User: The target is a bacterial putative pterin-4-alpha-carbinolamine dehydratase.

Target sequence: MASRQVLDAATVSMALEGLPGWKADGNATISKHFEFDSHITAMGFVVKVAMAAEVMDHHPDLRIVYNKVDITLSTHDAGGVTALDMELAGKIDSSA

Starting antibody Fv, with heavy (HC) and light (LC) chains each numbered sequentially: VH: QITLKESGPTLVKPTQTLTLTCTVSGFSLTDYSVHWIRQPPGKALEWLGVILYVGIKFYNAAFMSRLTITKDNSKNQVVLTMNNMDPVDTATYYCARSEQSKIYLDYWGQGTLVTVSS VL: DIQMTQSPSSLSASVGDRVTITCKASQDIDDYLAWYQQKPGKAPKLLIYDASNRYTGVPDRFSGSGYGTDFTFTISSLQPEDIATYFCQQDFDVNLTFGQGTKLEIK

Here is the predicted structure of the unmutated complex.
Amino acid sequence: MASRQVLDAATVSMALEGLPGWKADGNATISKHFEFDSHITAMGFVVKVAMAAEVMDHHPDLRIVYNKVDITLSTHDAGGVTALDMELAGKIDSSA
Amino acid sequence: QITLKESGPTLVKPTQTLTLTCTVSGFSLTDYSVHWIRQPPGKALEWLGVILYVGIKFYNAAFMSRLTITKDNSKNQVVLTMNNMDPVDTATYYCARSEQSKIYLDYWGQGTLVTVSS
Amino acid sequence: DIQMTQSPSSLSASVGDRVTITCKASQDIDDYLAWYQQKPGKAPKLLIYDASNRYTGVPDRFSGSGYGTDFTFTISSLQPEDIATYFCQQDFDVNLTFGQGTKLEIK
């Protein structure tokens, strides 16, 4: 992984200006809620997210309830949010 | 052929805003991240910031209050804006690219010298 | 910030000599280190990434090693075209930092 340094909370907050709808818990996690027209549309989104995550070898926490998807990102080995979490958040948004 | 080229003014006065454009060819800004780095005459390279291929930006904390990096993917352009220029900001300014999730810089522009003086 | 300290600041060597440059990080950066060559008046070129991997097209006389805080860059047999300044760079932190450079001269 190219960048493993945990970002401080100010840096996380600044980076989230480019990620509408993503919310931070300090520098511990970032998360976003997605809603779709149907279960099948939500599952299509989840498949796109899974492919992006696999290419990056960096995987989100996903919660799927019918047409709703909640996504939480952190880098557990680093103990918080890294630049890699921000990068994946951008790819997740592009998949919606 | 992969290229990056910096363009903009070569002389600015103290307090003015510097705007530099990095024009890229041979790759897409949706696939690669672009960094700005400067080198004062005879001194070490100094990283200024990056705009990721996904559009997320990170800045060197020392310059954060006066830097903005933007891009237009369709025009193959990345723009650096640096406010309140001072003679100590005299340097050669480079843009350079990195692959997704990687931060080593495999292709660099030729650089443009920006002189800040009255 | 992660500080990168290179040693020596300059050195002089003959064609065919083995040349070694060191780089020390102010904290553990695993193998997140790159080496660049910068010829006078030109932009840097990437030689080594991830401490020890040669970038595409880089001659095998260039090598790197190290892990943690102490890193070494080696030219096994110096060639005339190797006159340049060499820089290390850490990419452990997104706030990239570079060594101050080592100027390599012939003779």

Model: All structures and binding effects here are computed predictions, not experimental measurements.

User: For the first trial, assess whether HC S101I damages binding to the target.

Model: It does; predicted binding suffers. HC Ser101, in CDR-H3, hydrogen-bonds to target Glu87. Isoleucine has no hydroxyl to offer that carboxylate, and instead touches target Met1 and pairs its backbone with Ala2, while HC Ile103 loses target Ser3. These new contacts seem a poor trade. The starting design remains the template.

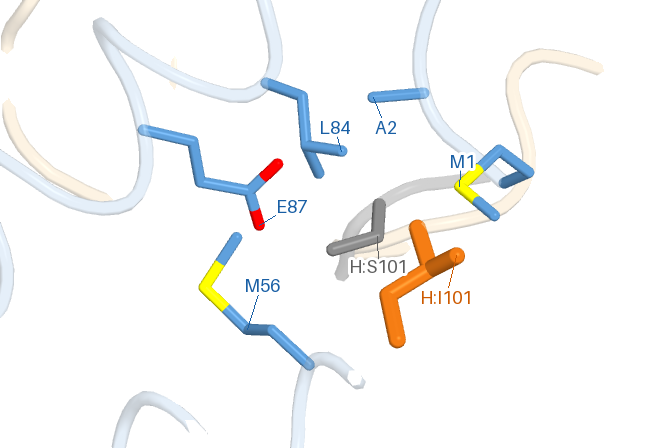
HC S101I near target Met1, Ala2 and Glu87, with the old side chain gray, the new one orange and target residues blue. Only one of the repeated predictions is pictured each time, with dashes for its possible hydrogen bonds; the text follows the consensus of the predictions, so the two can differ.

User: Would the binder bind better or worse after HC I56V + K102E?

Model: Better, the model predicts. In CDR-H2, HC Ile56 touches only target Leu19, whereas the shorter valine nestles among Ala15, Leu19 and Met86. In CDR-H3, HC Lys102 has no lasting contact, but glutamate lies against target Met1 and hydrogen-bonds to its backbone, where a negative charge may suit the amino terminus. Either substitution could be responsible, and both enter the template.

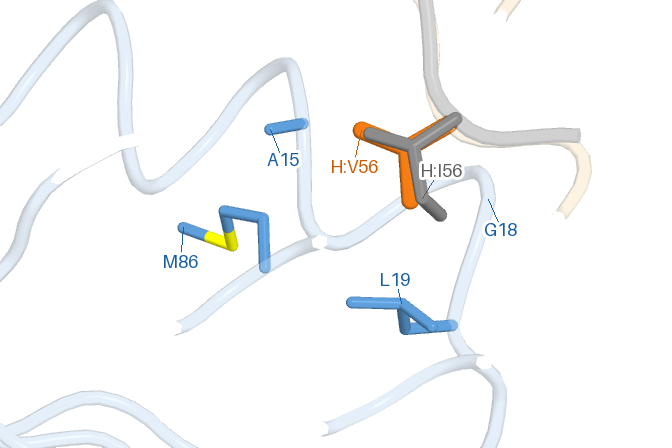
HC I56V with target Ala15, Gly18, Leu19 and Met86.

User: Would HC G55A + V56I be a step backward for this binder?

Model: Yes, predicted binding worsens. Restoring HC Ile56 gives up target Ala15 and Met86. HC Tyr59 also loses target Met14, and LC Val94 its backbone hydrogen bond to target Ser3. Neither residue at HC 55 makes steady contact, but alanine could restrict the loop's shape, so the blame cannot be divided.

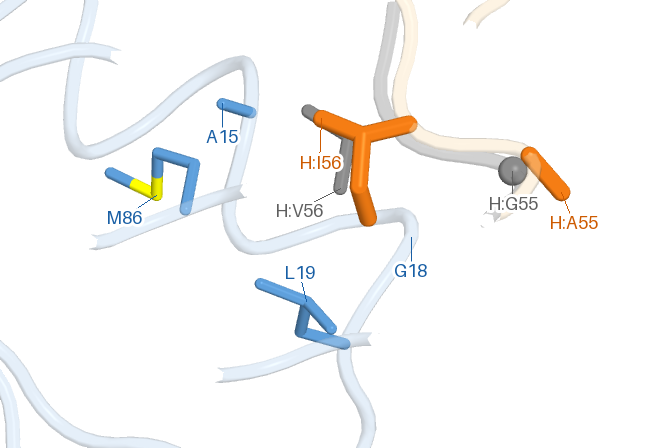
HC G55A + V56I beside target Ala15, Leu19 and Met86.

User: If HC F58H were adopted, would it be worth keeping for binding purposes?

Model: No, predicted binding declines sharply. HC Phe58, in CDR-H2, covers a largely nonpolar patch of target Leu7, Thr11, Ala15, Ala83 and Met86. The variant cannot be placed reliably, so its contacts are unknown, but a smaller, more polar ring plausibly suits that surface poorly.

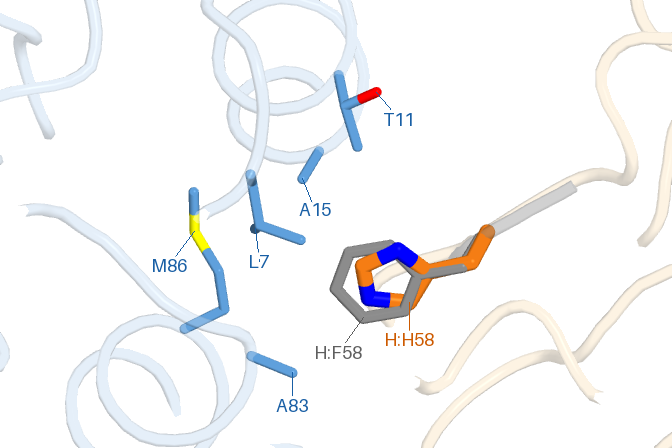
HC F58H laid onto the template's pose, with target Leu7, Thr11, Ala15, Ala83 and Met86.

User: Which direction does binding move with HC V54T + S101R?

Model: Steeply downward, by prediction. Threonine at HC 54 rests on target Gly90 just as valine does. HC Arg101, however, reaches target Met56 and abandons serine's hydrogen bonds to Met1, Ala2 and Glu87. Other contacts with target Met1, Ser3 and Gln5 also disappear. The long arginine may displace CDR-H3, though the polar threonine could contribute too.

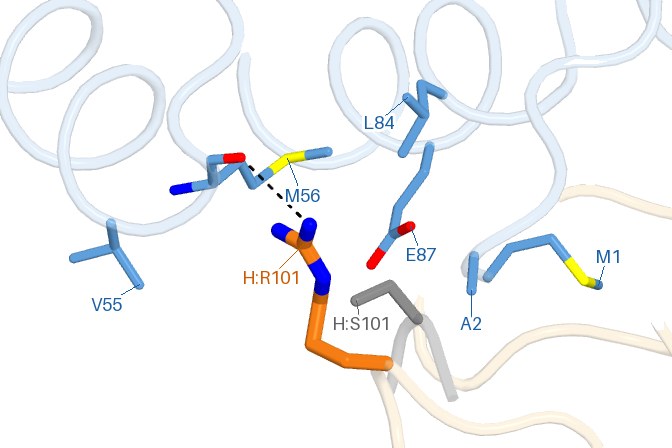
HC S101R among target Met1, Ala2, Met56 and Glu87.

User: Assess whether HC F58W damages binding.

Model: It does; modelled binding suffers. Tryptophan keeps most of phenylalanine's patch but cedes target Leu7 to LC Val94. Both LC Val94 and HC Ile103 lose their hold on target Ser3. The larger ring probably fits only by shifting its surroundings, so being aromatic is not enough here.

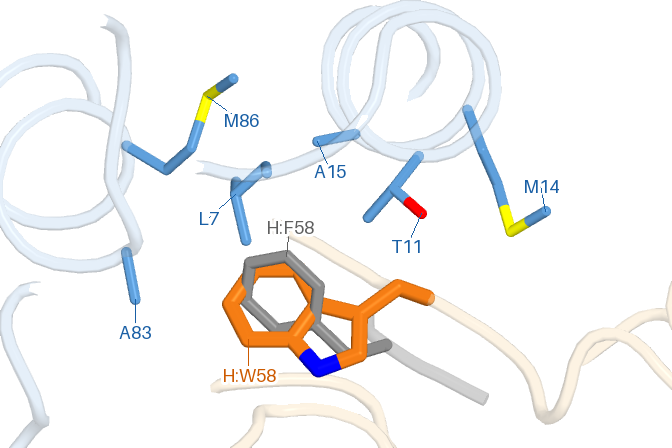
HC F58W with target Leu7, Thr11, Ala15, Ala83 and Met86.

User: Would the binder bind better or worse after LC Y32R?

Model: Better, according to the prediction, although the contacts don't explain it. LC Tyr32, in CDR-L1, touches target Met1 and Arg4 and hydrogen-bonds to the latter. Arginine only grazes target Ala2, and CDR-H3 loses some links to target Met1, Ala2 and Ser3. LC Arg32 joins the template.

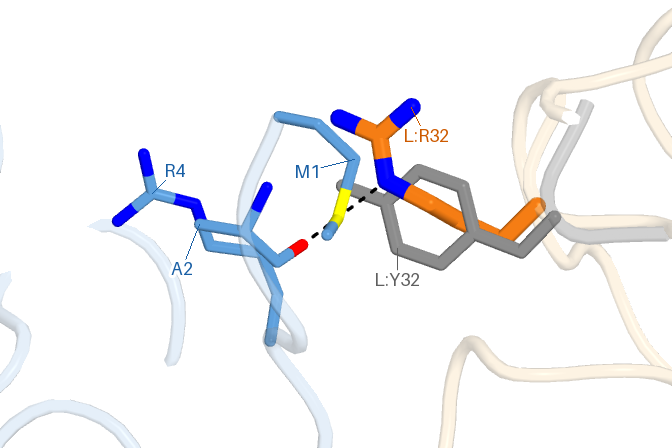
LC Y32R beside target Met1, Ala2 and Arg4.

User: Would HC Y53H + V54H be a step backward?

Model: Yes, a large one in predicted binding. HC His53 keeps tyrosine's hydrogen bond to target Glu87 but not its packing, while HC His54 spreads from target Gly90 onto Glu87. HC Phe58 loses target Met86, and HC Ser101 its backbone bond to target Glu87. New hydrogen bonds to target Met1 and Ser3 apparently cannot offset a poorer fit against the helix, which either histidine might cause.

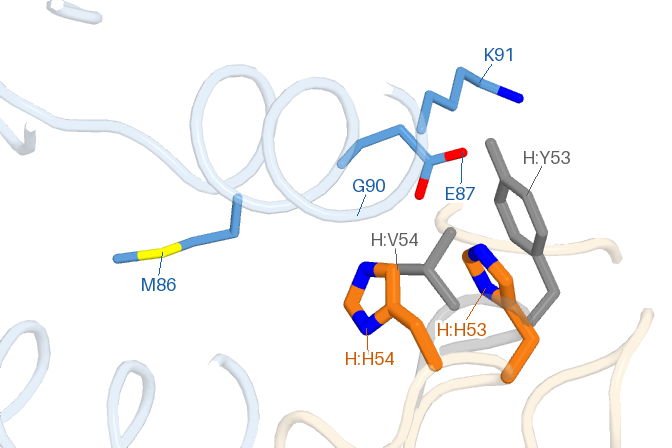
HC Y53H + V54H with target Met86, Glu87, Gly90 and Lys91.

User: If HC I103W were adopted, would it be worth keeping?

Model: Yes, computed binding improves with it. In the current template, HC Ile103 has no consistent partner. Tryptophan reaches both target Ala2 and Ala83, and LC Val94 gains target Leu7. The broad ring likely fills space between the target's amino-terminal segment and a helix. HC Trp103 is carried forward.

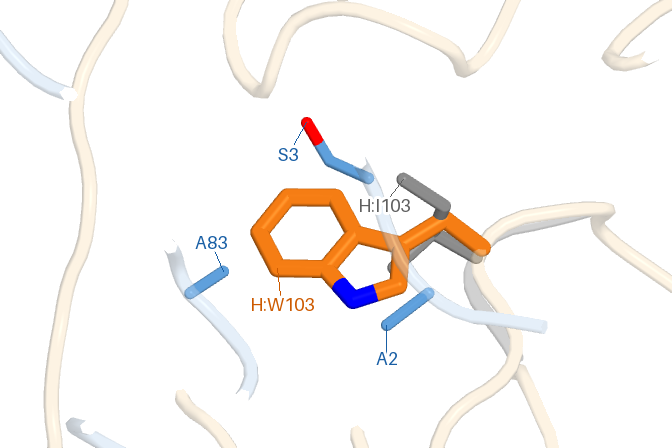
HC I103W near target Ala2, Ser3 and Ala83.

User: Which direction does binding move with LC F92S?

Model: Nowhere; the prediction stays about flat. LC Phe92, in CDR-L3, makes backbone hydrogen bonds to target Ser3, Arg4 and Gln5. Serine preserves them, exchanging the ring's contact with target Arg4 and Gln5 for another hydrogen bond to Gln5. This position seems to work mainly through its backbone. The template keeps phenylalanine.

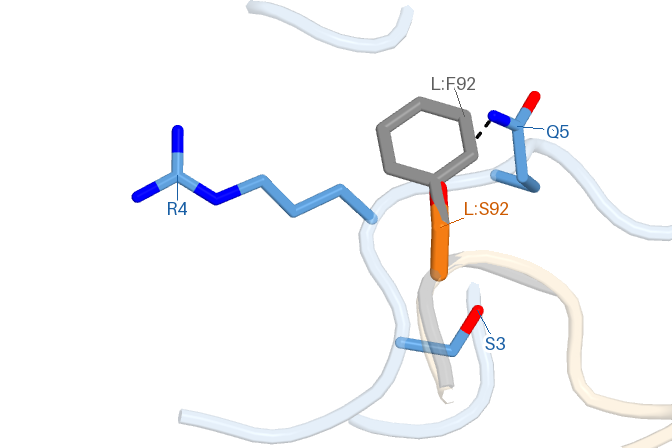
LC F92S alongside target Ser3, Arg4 and Gln5.

User: Assess whether HC S101T damages binding.

Model: It doesn't; predicted binding is stable. Threonine retains a hydrogen bond to target Glu87 and touches Leu84, while its backbone bonding shifts from Ala2 and Glu87 to Arg4. Unlike isoleucine or arginine, it is small and carries a hydroxyl, which may explain the tolerance. Serine stays.

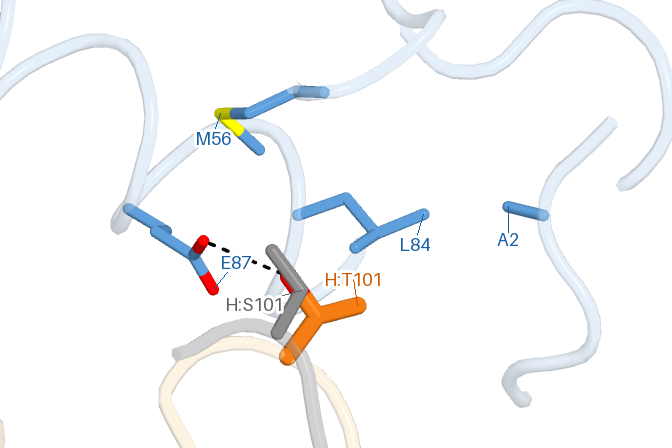
HC S101T with target Ala2, Leu84 and Glu87.

User: Would the binder bind better or worse after HC V54L?

Model: Much worse, in the model. HC Val54 sits against target Gly90, where the missing side chain lets it approach the helix closely. Leucine keeps that contact and adds target Glu87, and HC Tyr53 gains a hydrogen bond to target Lys91. These gains don't account for the drop; perhaps leucine is simply too long for the gap.

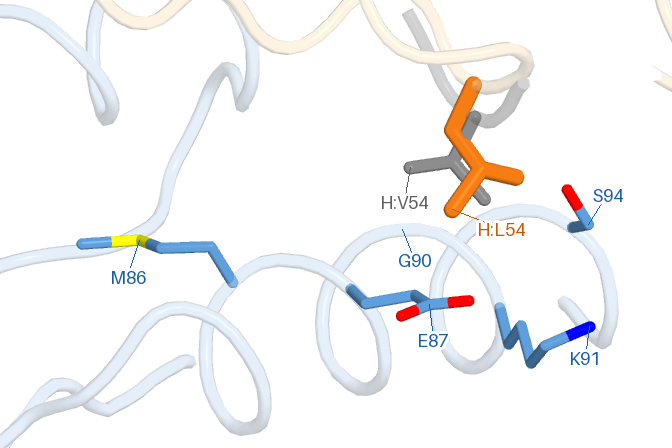
HC V54L near target Glu87, Gly90 and Lys91.

User: Would LC R32I + V94H be a step backward?

Model: Yes, binding is expected to worsen. In the current template, LC Arg32 hydrogen-bonds to the backbone of target Met1. Isoleucine touches target Ser3 instead, leaving LC Asp50 to bond with Met1. At LC 94, histidine swaps target Leu7 for Ser3 and Ala83. LC Phe92 also loses its packing against target Arg4 and its backbone bond to Gln5. Together, the substitutions appear to loosen the grip on the target's amino-terminal segment.

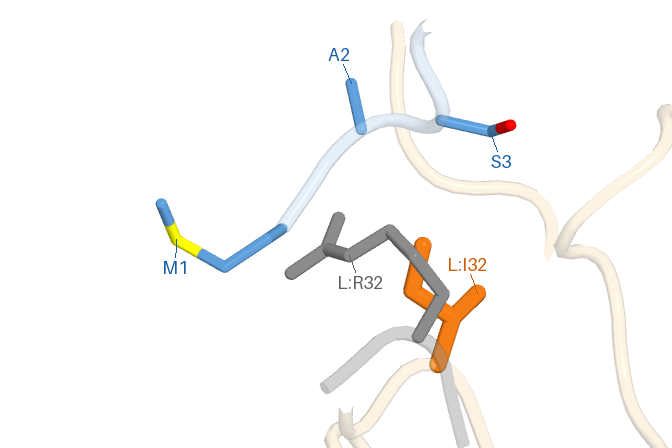
LC R32I beside target Met1, Ala2 and Ser3.

User: If HC V54F + V56L were adopted, would the pair be worth keeping?

Model: No, predicted binding falls a long way. Compared with the valines, HC Phe54 adds target Glu87, and HC Leu56 adds target Gly18 and Met86. But HC Phe58 loses target Leu7 and Ala83, and HC Tyr53 loses target Lys91. The extra bulk may lever CDR-H2 out of place, consistent with HC V54L, though this trial isolates neither substitution.

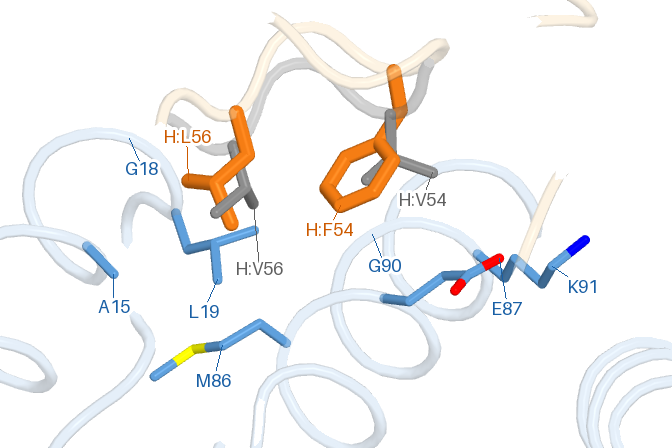
HC V54F + V56L with target Ala15, Leu19, Met86, Glu87 and Gly90.

User: Which direction does binding move with LC V94Y?

Model: Hardly anywhere, by prediction. Tyrosine keeps valine's contact with target Leu7, reaches and hydrogen-bonds to Thr11, and adds a backbone bond to Ser3. The new bonds may merely replace ones made with water. The template keeps valine.

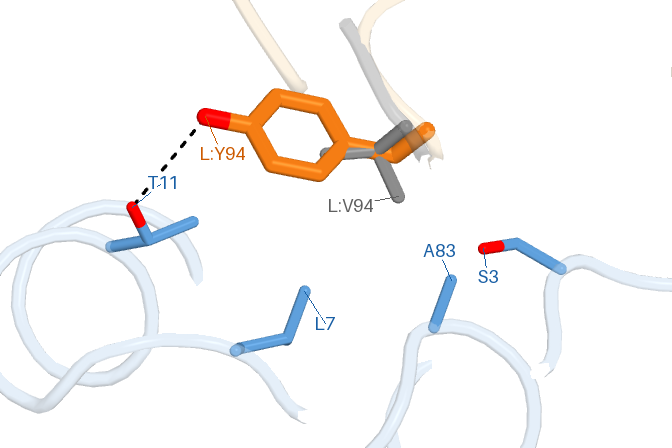
LC V94Y near target Ser3, Leu7 and Thr11.

User: Assess whether HC E102F + W103Y damages binding.

Model: It doesn't; modelled binding holds steady. HC Glu102 now only brushes target Met1, and phenylalanine is similarly peripheral near Arg4. HC Tyr103 trades tryptophan's contacts with target Ala2 and Ala83 for contact with Arg4 and a hydrogen bond to Glu87. That may be an even exchange, or the two substitutions may offset each other. Neither is adopted.

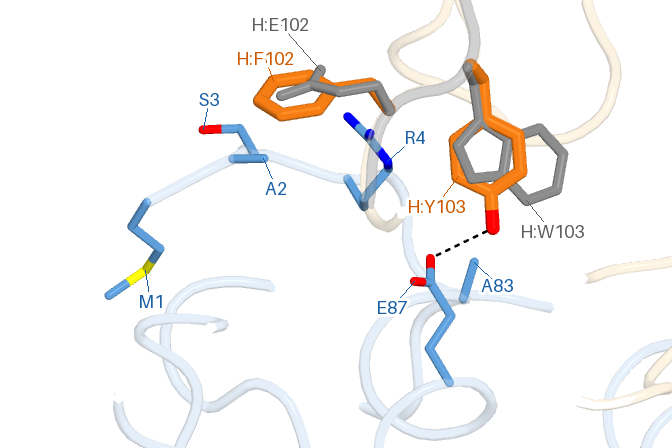
HC E102F + W103Y among target Met1, Ala2, Arg4, Ala83 and Glu87.

User: Would the binder bind better or worse after HC Y53W + LC D93R?

Model: Far worse, the prediction suggests. HC Trp53 covers target Glu87, Gly90 and Lys91 but lacks tyrosine's hydrogen bond to Glu87. HC Ser101 loses a bond to the same glutamate, and HC Phe58 slips off target Ala15 and Met86. LC Arg93 touches target Gln5 as aspartate does, yet puts positive charge near Arg4. Lost bonds and charge reversal could both matter.

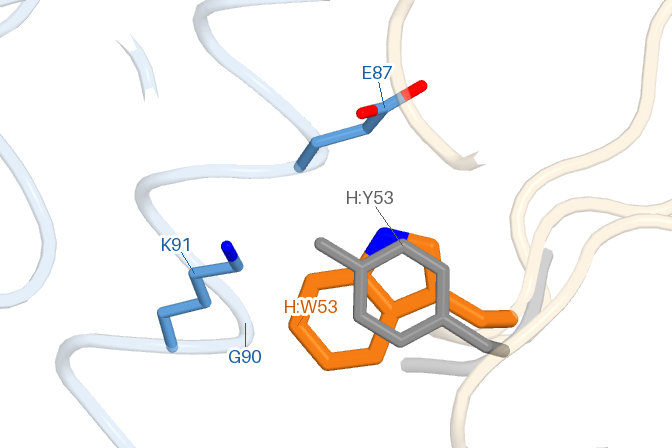
HC Y53W with target Glu87, Gly90 and Lys91.

User: Would HC V56A be a step backward?

Model: Yes, computed binding worsens. Alanine still meets target Ala15 and Leu19, and even Met86, but probably buries less nonpolar surface than valine. Across the interface, LC Phe92 loses its packing against target Arg4 and its backbone bond to Gln5. Valine stays.

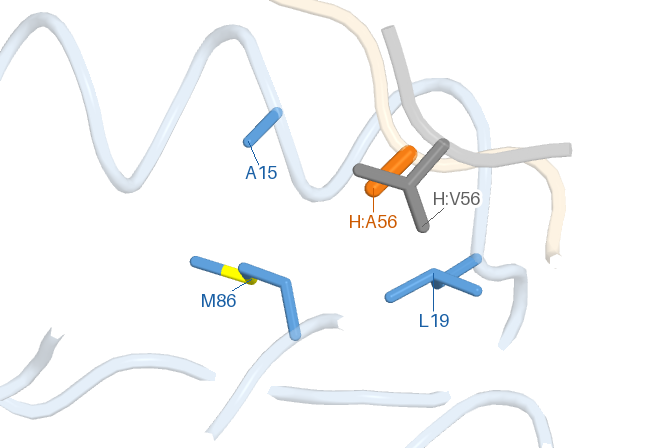
HC V56A beside target Ala15, Leu19 and Met86.

User: Which design is best overall?

Model: The template carrying HC I56V + K102E + I103W and LC Y32R. It is predicted to bind far better than the start, and its interface is modelled with confidence.

Final sequence: VH: QITLKESGPTLVKPTQTLTLTCTVSGFSLTDYSVHWIRQPPGKALEWLGVILYVGVKFYNAAFMSRLTITKDNSKNQVVLTMNNMDPVDTATYYCARSEQSEWYLDYWGQGTLVTVSS VL: DIQMTQSPSSLSASVGDRVTITCKASQDIDDRLAWYQQKPGKAPKLLIYDASNRYTGVPDRFSGSGYGTDFTFTISSLQPEDIATYFCQQDFDVNLTFGQGTKLEIK

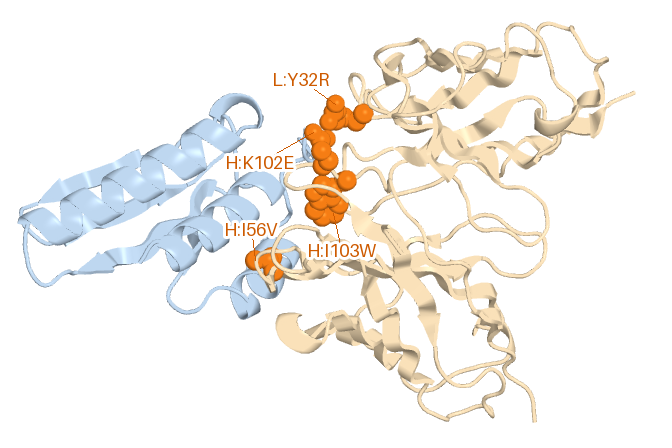
The whole final complex, with the target pale blue, the binder pale orange and side chains that differ from the start as orange spheres.

User: What does this target want from a binder?

Model: The predictions favor a closely fitted CDR-H2 against the target's helices: phenylalanine at HC 58 on the nonpolar patch, and compact valines at HC 54, over target Gly90, and HC 56, beside target Ala15 and Leu19. They also favor hydroxyl partners for target Glu87, namely tyrosine at HC 53 and serine or threonine at HC 101.

Along the target's amino-terminal segment, they favor a large aromatic at HC 103, arginine at LC 32 for less clear reasons, and intact backbone hydrogen bonds from LC 92. The side chains at LC 92, LC 94 and HC 102 allow some variation.

The predictions argue against enlarging HC 54, trimming HC 56 to alanine, replacing HC Phe58 with histidine or tryptophan, or giving up the hydrogen bonds to target Glu87.